The target is a DUF3467 domain-containing protein from Alphaproteobacteria.

Target sequence: MKNGDADASAGPQGEAARRDSTIEWDDAGMATNFANVVNIQGTREQIELFFGTNRTWNIKDDAALRVELTNRMILTPLAAKRLHAILTRVLREYEQRHGALKVDGG

Starting minibinder sequence: MKVTVTIRLFFGPEAALLEIARTEVDDEGDFYVNALLIEFPPDVDRDALRRFARRLMRRAIRRYGTDPDIESTFSLEFYED

Structure prediction before any mutation:
Amino acid sequence: MKNGDADASAGPQGEAARRDSTIEWDDAGMATNFANVVNIQGTREQIELFFGTNRTWNIKDDAALRVELTNRMILTPLAAKRLHAILTRVLREYEQRHGALKVDGG
Amino acid sequence: MKVTVTIRLFFGPEAALLEIARTEVDDEGDFYVNALLIEFPPDVDRDALRRFARRLMRRAIRRYGTDPDIESTFSLEFYED
């Protein structure tokens, strides 16, 4: 059995949860937020993920950049490592179909 | 204590990406990492953003680079698509 979702055909849906005896998804209380800011802070004990928005369009000299944080998630180091692996796989599939995502000089 | 600060700024077709990473390691090997990514729209004023990144680096050097008890490393990199 591959490491991944217990039922690879199932996931959260915007309507009613699919009838699947393995995983039931309840998204009634789920908020949806856009994030263009990510801050990750790590120690031996935990990995914290902060998500938010930068709404400053004019960058002024001697002014601080204001960021509004909307979500904070705390993961164990093991869960964070699994997240990294899963996200890498999804992005590789994306790039194979839609072309490379350029985030630096490489 | 050792401190590394890396600031990277990438101007791509869909966004400008500012990445700021700081790693602190004490003499006993305990560590703290703080990595920040900020996305800007592709029409952001590039010169203003470059000046902002340089200001961040100057502040980091003042804070960590002048302390004789800290071994520090700083890297500022600019990239364009």

All structures and effects described here are computed predictions, assessed at the binding interface, and none has been measured.

The first mutant of the binder, Tyr32Phe + Asn34Asp + Ile38Lys, is strongly disfavored by the calculation. All three swaps lie in the binder's third strand, which pairs with a target strand. Tyr32 and Asn34 hydrogen-bond to target Gln41 and Asn39, respectively, while Ile38 rests against target Val37, Asn54 and Leu65. The mutant has no reliable docked structure, but losing a hydroxyl and placing a charge on a largely nonpolar patch are plausible costs. The starting design remains the parent sequence.

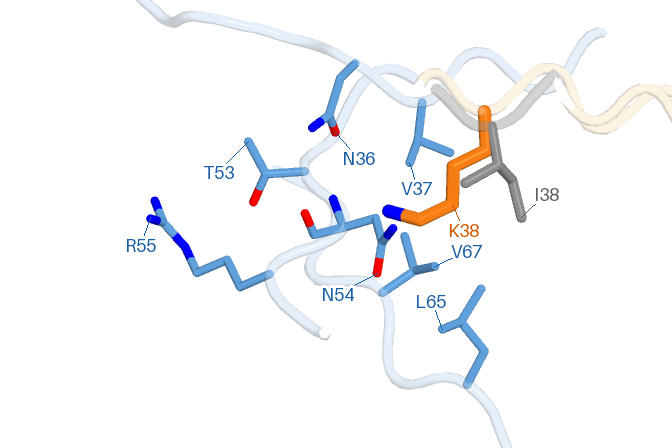
Ile38Lys is overlaid on the parent's pose near target Val37, Asn54 and Leu65, with the old side chain gray, the new one orange and target residues blue. These views use one predicted model apiece and draw its polar contacts as dashes; the text goes by what most predictions agree on, which may be fewer bonds.

Phe10Asn + Val33Asn + Leu49Trp is predicted to be deleterious. In the binder's first strand, Phe10 lies across the target's tail at Lys102, Val103 and Asp104, whereas Asn10 offers only a hydrogen bond to that valine's backbone. Asn33 preserves strand pairing. In the helix, Trp49 adds contacts with target Trp57 and Leu65, but binder Phe40 loses target Ile59 and Leu65. Lost nonpolar packing may outweigh the gains.

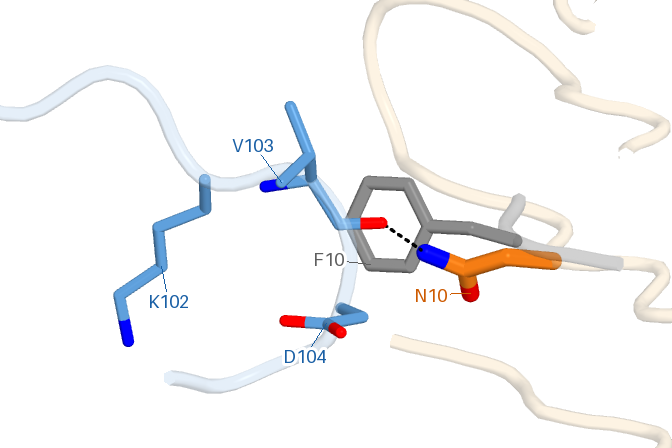
Phe10Asn is shown beside target Lys102, Val103 and Asp104.

Phe10Tyr + Phe52Arg + Tyr79Arg is expected to be a stronger binder. Tyr10 keeps the ring's contacts and extends them to target Gly105. Arg52, in the helix, still touches target Ile59 and Leu65 and adds hydrogen bonds to the backbone of target Ile59, Asp61 and Ala63. Arginine plausibly suits this loop because its stem can pack while its tip donates to exposed carbonyls. Arg79 only grazes the tail, and one salt bridge is lost as binder Asp45 gains another, with target Lys60. The swaps share the credit, and this mutant becomes the parent sequence.

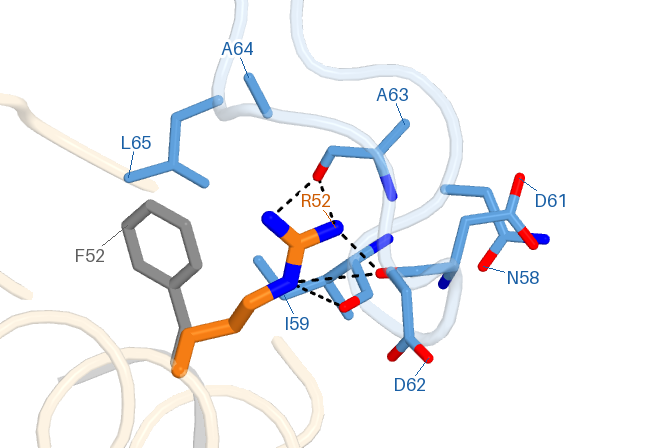
Phe52Arg is shown with target Ile59, Asp61, Ala63 and Leu65.

The model finds Asp30Glu + Leu36Gly + Asp45Ala less likely to bind. Glu30 retains the salt bridge to target Arg44, but Ala45 gives up the one to target Lys60. Gly36 lacks the side chain that lay against target Asn39, and binder Ala35 loses its backbone hydrogen bond to that residue. Glycine's flexibility may also loosen the pairing strand.

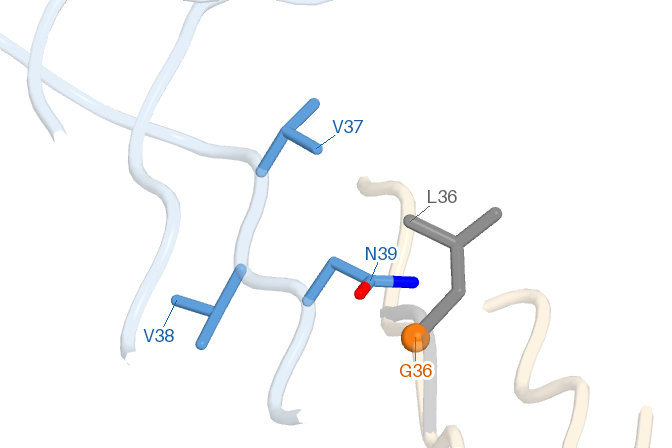
Leu36Gly is shown opposite target Val37, Val38 and Asn39.

Tyr10Trp + Ala35Ser + Glu39Asp is computed to be unfavorable. Trp10 covers the same stretch of the target's tail, while Ser35 and Asp39 keep their backbone bonds to target Ile40 and Asn36. The contacts do not explain the decline, although aspartate is generally a poor strand former.

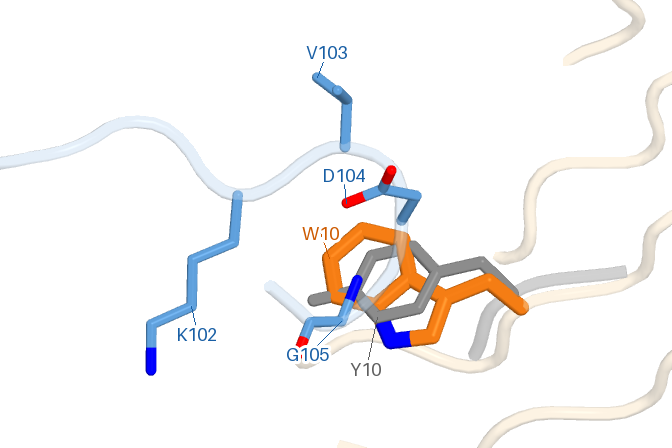
Tyr10Trp is shown against the target's tail, Lys102 to Gly105.

The calculation disfavors Tyr10Ile + Ala48Ser + Leu49Phe. Where the tyrosine ring spans target Lys102 to Gly105, Ile10 reaches only Val103. In the helix, Ser48 shifts from target Ile59 to Lys60, while Phe49 stays on Ile59. Binder Arg79 gains a hydrogen bond to the backbone of target Asp104, but this may not repay the loss of a broad, flat side chain on the tail.

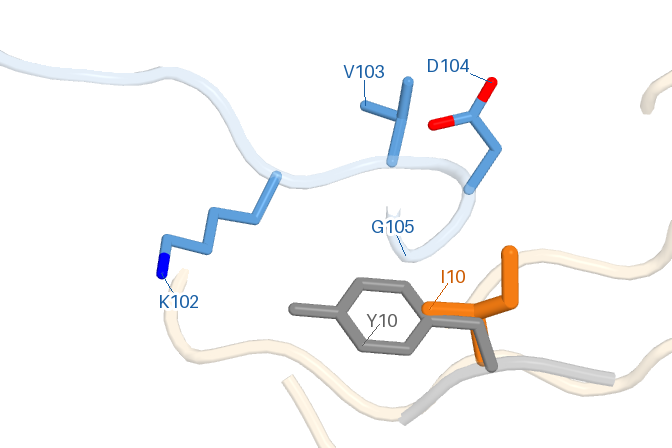
Tyr10Ile is shown near target Lys102, Val103, Asp104 and Gly105.

Asp30Tyr + Leu37Met + Glu39Gln is predicted to be beneficial. Tyr30 abandons the salt bridge to target Arg44 and finds no lasting partner, so that bridge appears dispensable. Met37 and Gln39 keep the backbone pairing with target Val38 and Asn36. No new contact explains the gain, though replacing two acidic residues with neutral ones that sit comfortably in a strand may help. All three swaps pass into the parent sequence.

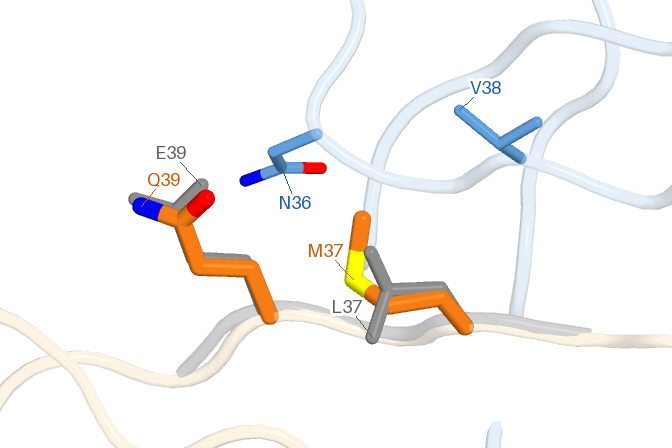
Glu39Gln and Leu37Met are shown across from target Asn36 and Val38.

Ala35Glu + Met37Lys + Glu80Arg is far less likely to bind, by the model. In the parent sequence, Ala35 and Met37 pair through their backbones with target Ile40 and Val38, while Glu80 merely brushes the tail. No dependable pose emerges for the mutant. Charges beside those nonpolar target residues are a likely burden, since charged groups are costly to strip of water.

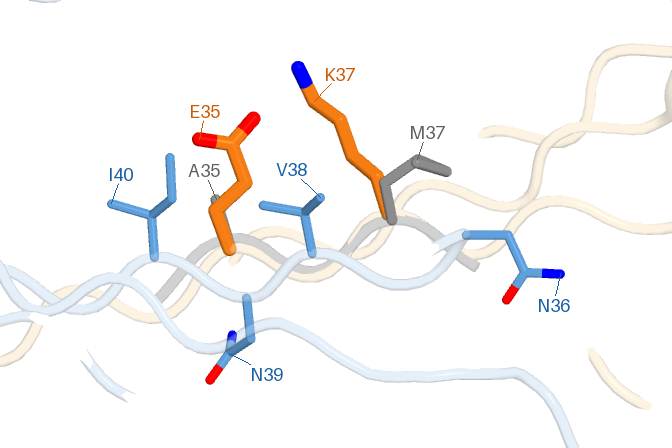
Ala35Glu and Met37Lys are overlaid on the parent's pose near target Val38 and Ile40.

Tyr10Phe + Ala48Gly + Arg52Phe is expected to be a weaker binder. Phe10 keeps the tail contacts, but Gly48 largely lets go of target Ile59 and may destabilize the binder's helix. Phe52 touches target Ile59 and Leu65 yet cannot make arginine's remaining hydrogen bond, to the backbone of target Ala63. Extra packing by binder Ile38, Phe40 and Pro41 apparently does not compensate.

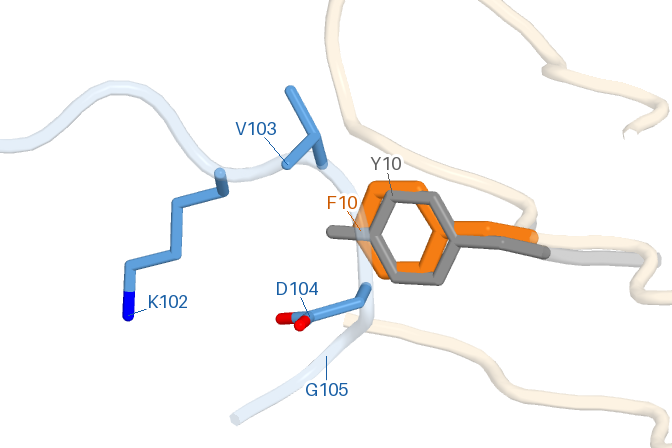
Tyr10Phe is shown alongside target Lys102 to Gly105.

For Tyr10Phe + Asn34Thr + Arg55Asn, the computed effect is unfavorable. Phe10 again preserves the tail contacts, and binder position 55 has no persistent partner before or after. The clearest loss is at position 34, where threonine neither hydrogen-bonds to target Asn39 nor sits closely against target Gln41. A polar side chain alone seems insufficient without asparagine's reach and geometry.

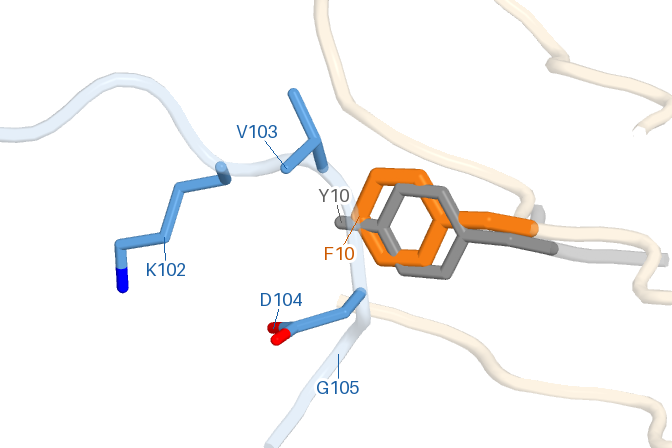
Tyr10Phe is shown with target Lys102, Val103, Asp104 and Gly105.

Arg8Lys + Ile38Arg + Asp81Gln is predicted to be severely deleterious. Binder Arg8 and Asp81 only skim the target's tail, whereas Ile38 sits against target Val37 and Asn54. The mutant cannot be placed with confidence. As with lysine earlier, suspicion falls on a positive charge at position 38, although neither swap is tested alone.

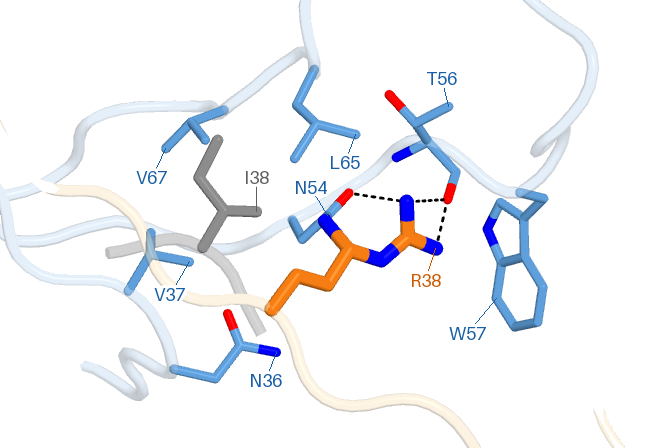
Ile38Arg is shown among target Val37, Asn54, Leu65 and Val67.

Tyr10Phe + Gln39Met + Arg52Phe is disfavored by the calculation. Phe10 and Met39 reproduce their predecessors' contacts. Phe52 again trades the hydrogen bond to target Ala63 for packing on target Ile59, and binder Met37, Ile38 and Phe40 gain nonpolar contacts. The repeated decline suggests that the loop prefers a donor, but both Arg52Phe mutants also lack the Tyr10 hydroxyl, so the two effects cannot be separated.

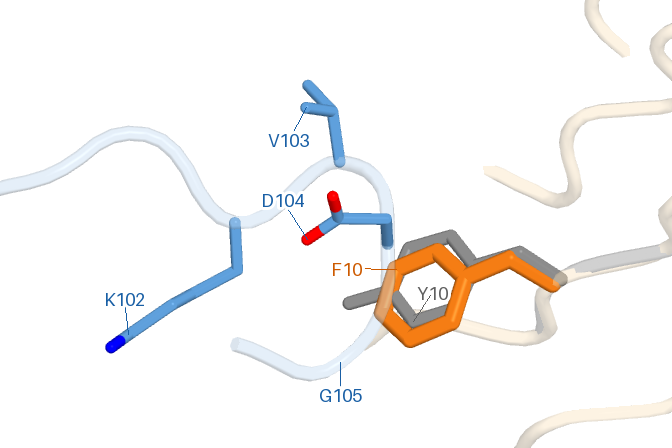
Tyr10Phe is shown next to the target segment from Lys102 to Gly105.

Leu17Phe + Asn34Leu + Leu49Ser is expected to be a much weaker binder. Phe17, in the second strand, stays on target Val103. Leu34 still meets target Gln41 but cannot hydrogen-bond to target Asn39, and binder Ala35 loses its bond to that residue too. Ser49 releases target Ile59. Weakening both the strand and the helix contacts may explain the size of the drop.

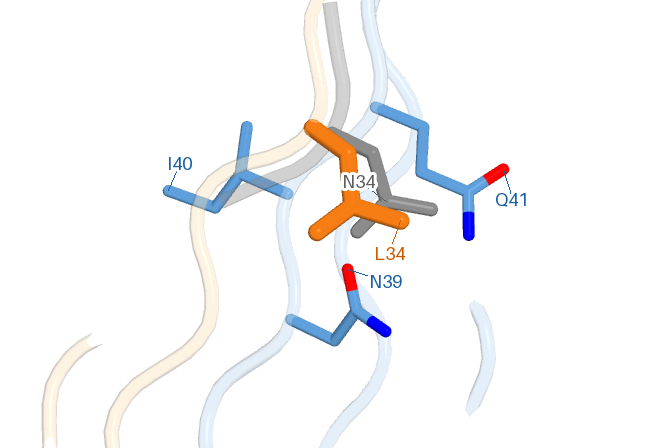
Asn34Leu is shown facing target Asn39, Ile40 and Gln41.

Tyr32Gln + Asn34Arg + Arg55His is computed to be highly unfavorable. Gln32 loses both the packing and the hydrogen bond that tyrosine makes with target Gln41. Arg34 touches that glutamine, but the bonds from binder positions 34 and 35 to target Asn39 disappear. His55, like the arginine it replaces, holds no stable contact. The damage probably comes from dismantling the polar network along the strand.

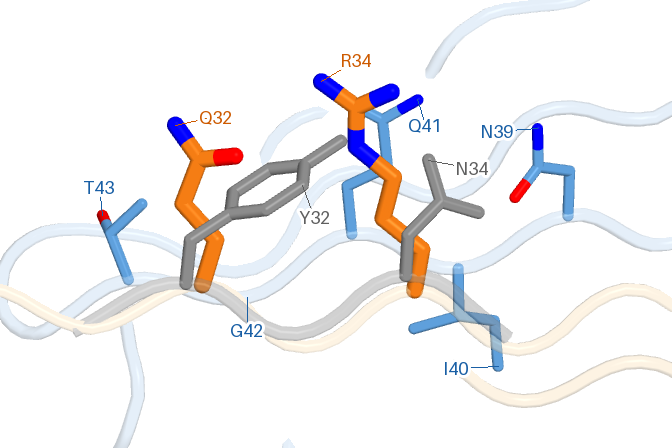
Asn34Arg and Tyr32Gln are shown along target Asn39 to Thr43.

By the model, Ile38Phe + Arg79Lys + Asp81Asn is much less likely to bind. Phe38 keeps target Val37 and Asn54 and also reaches target Leu65 and Val67, while the other swaps shed only glancing contacts with the tail. These contacts do not account for the loss. The ring may be too bulky, and isoleucine's compact, branched shape may matter as well as its nonpolar character.

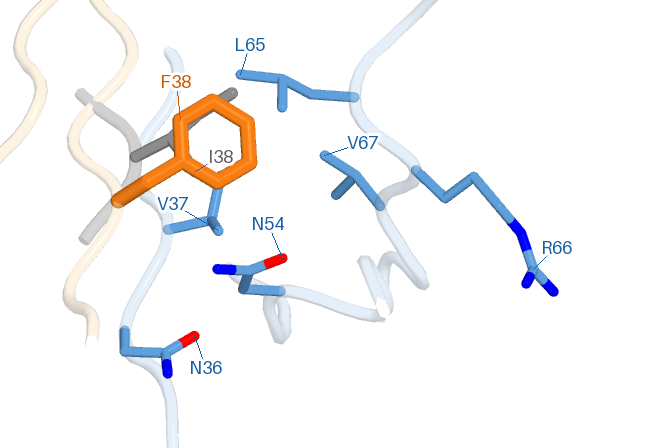
Ile38Phe is shown amid target Val37, Asn54, Leu65 and Val67.

Met37Gln + Leu49Gln + Glu80Val is strongly disfavored by the calculation. Met37 lies opposite target Val38 and Leu49 rests on target Ile59, while Glu80 is peripheral. With no trustworthy pose for the mutant, the cause is uncertain, but two polar amides now replace nonpolar groups at the interface. The parent sequence is retained.

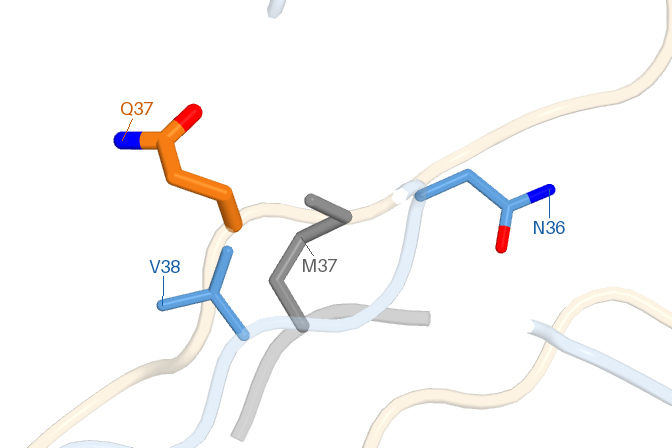
Met37Gln is overlaid on the parent's pose beside target Asn36 and Val38.

The best design carries Phe10Tyr + Asp30Tyr + Leu37Met + Glu39Gln + Phe52Arg + Tyr79Arg. It has a confidently modelled interface and is predicted to be a much better binder than the starting design.

Final sequence: MKVTVTIRLYFGPEAALLEIARTEVDDEGYFYVNALMIQFPPDVDRDALRRRARRLMRRAIRRYGTDPDIESTFSLEFRED

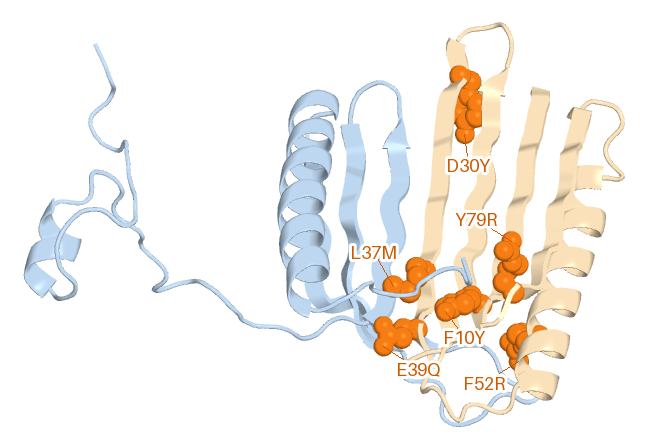
The whole final complex is shown with the target pale blue, the binder pale orange and side chains that differ from the start as orange spheres.

The predictions favor a binder whose strand pairs, through positions 33, 35, 37 and 39, with target Asn36 to Gly42. Along that strand they favor Tyr32 and Asn34 for hydrogen bonds to target Gln41 and Asn39, alanine at 35, nonpolar residues at 36 and 37, isoleucine at 38 and neutral glutamine at 39. Binder Phe40, Ala48 and Leu49 supply nonpolar cover for target Ile59, while Arg52 donates to the backbone of the same loop. The target's tail is best served by a flat ring at binder position 10, preferably tyrosine, with binder Leu17 alongside.

The predictions argue against charges at binder positions 35, 37 and 38, a large ring at 38, glycine at 36 or 48, polar residues at 49 and replacement of Asn34. Because the swaps come in groups, these preferences remain inferences, and additional contacts alone do not ensure a better prediction.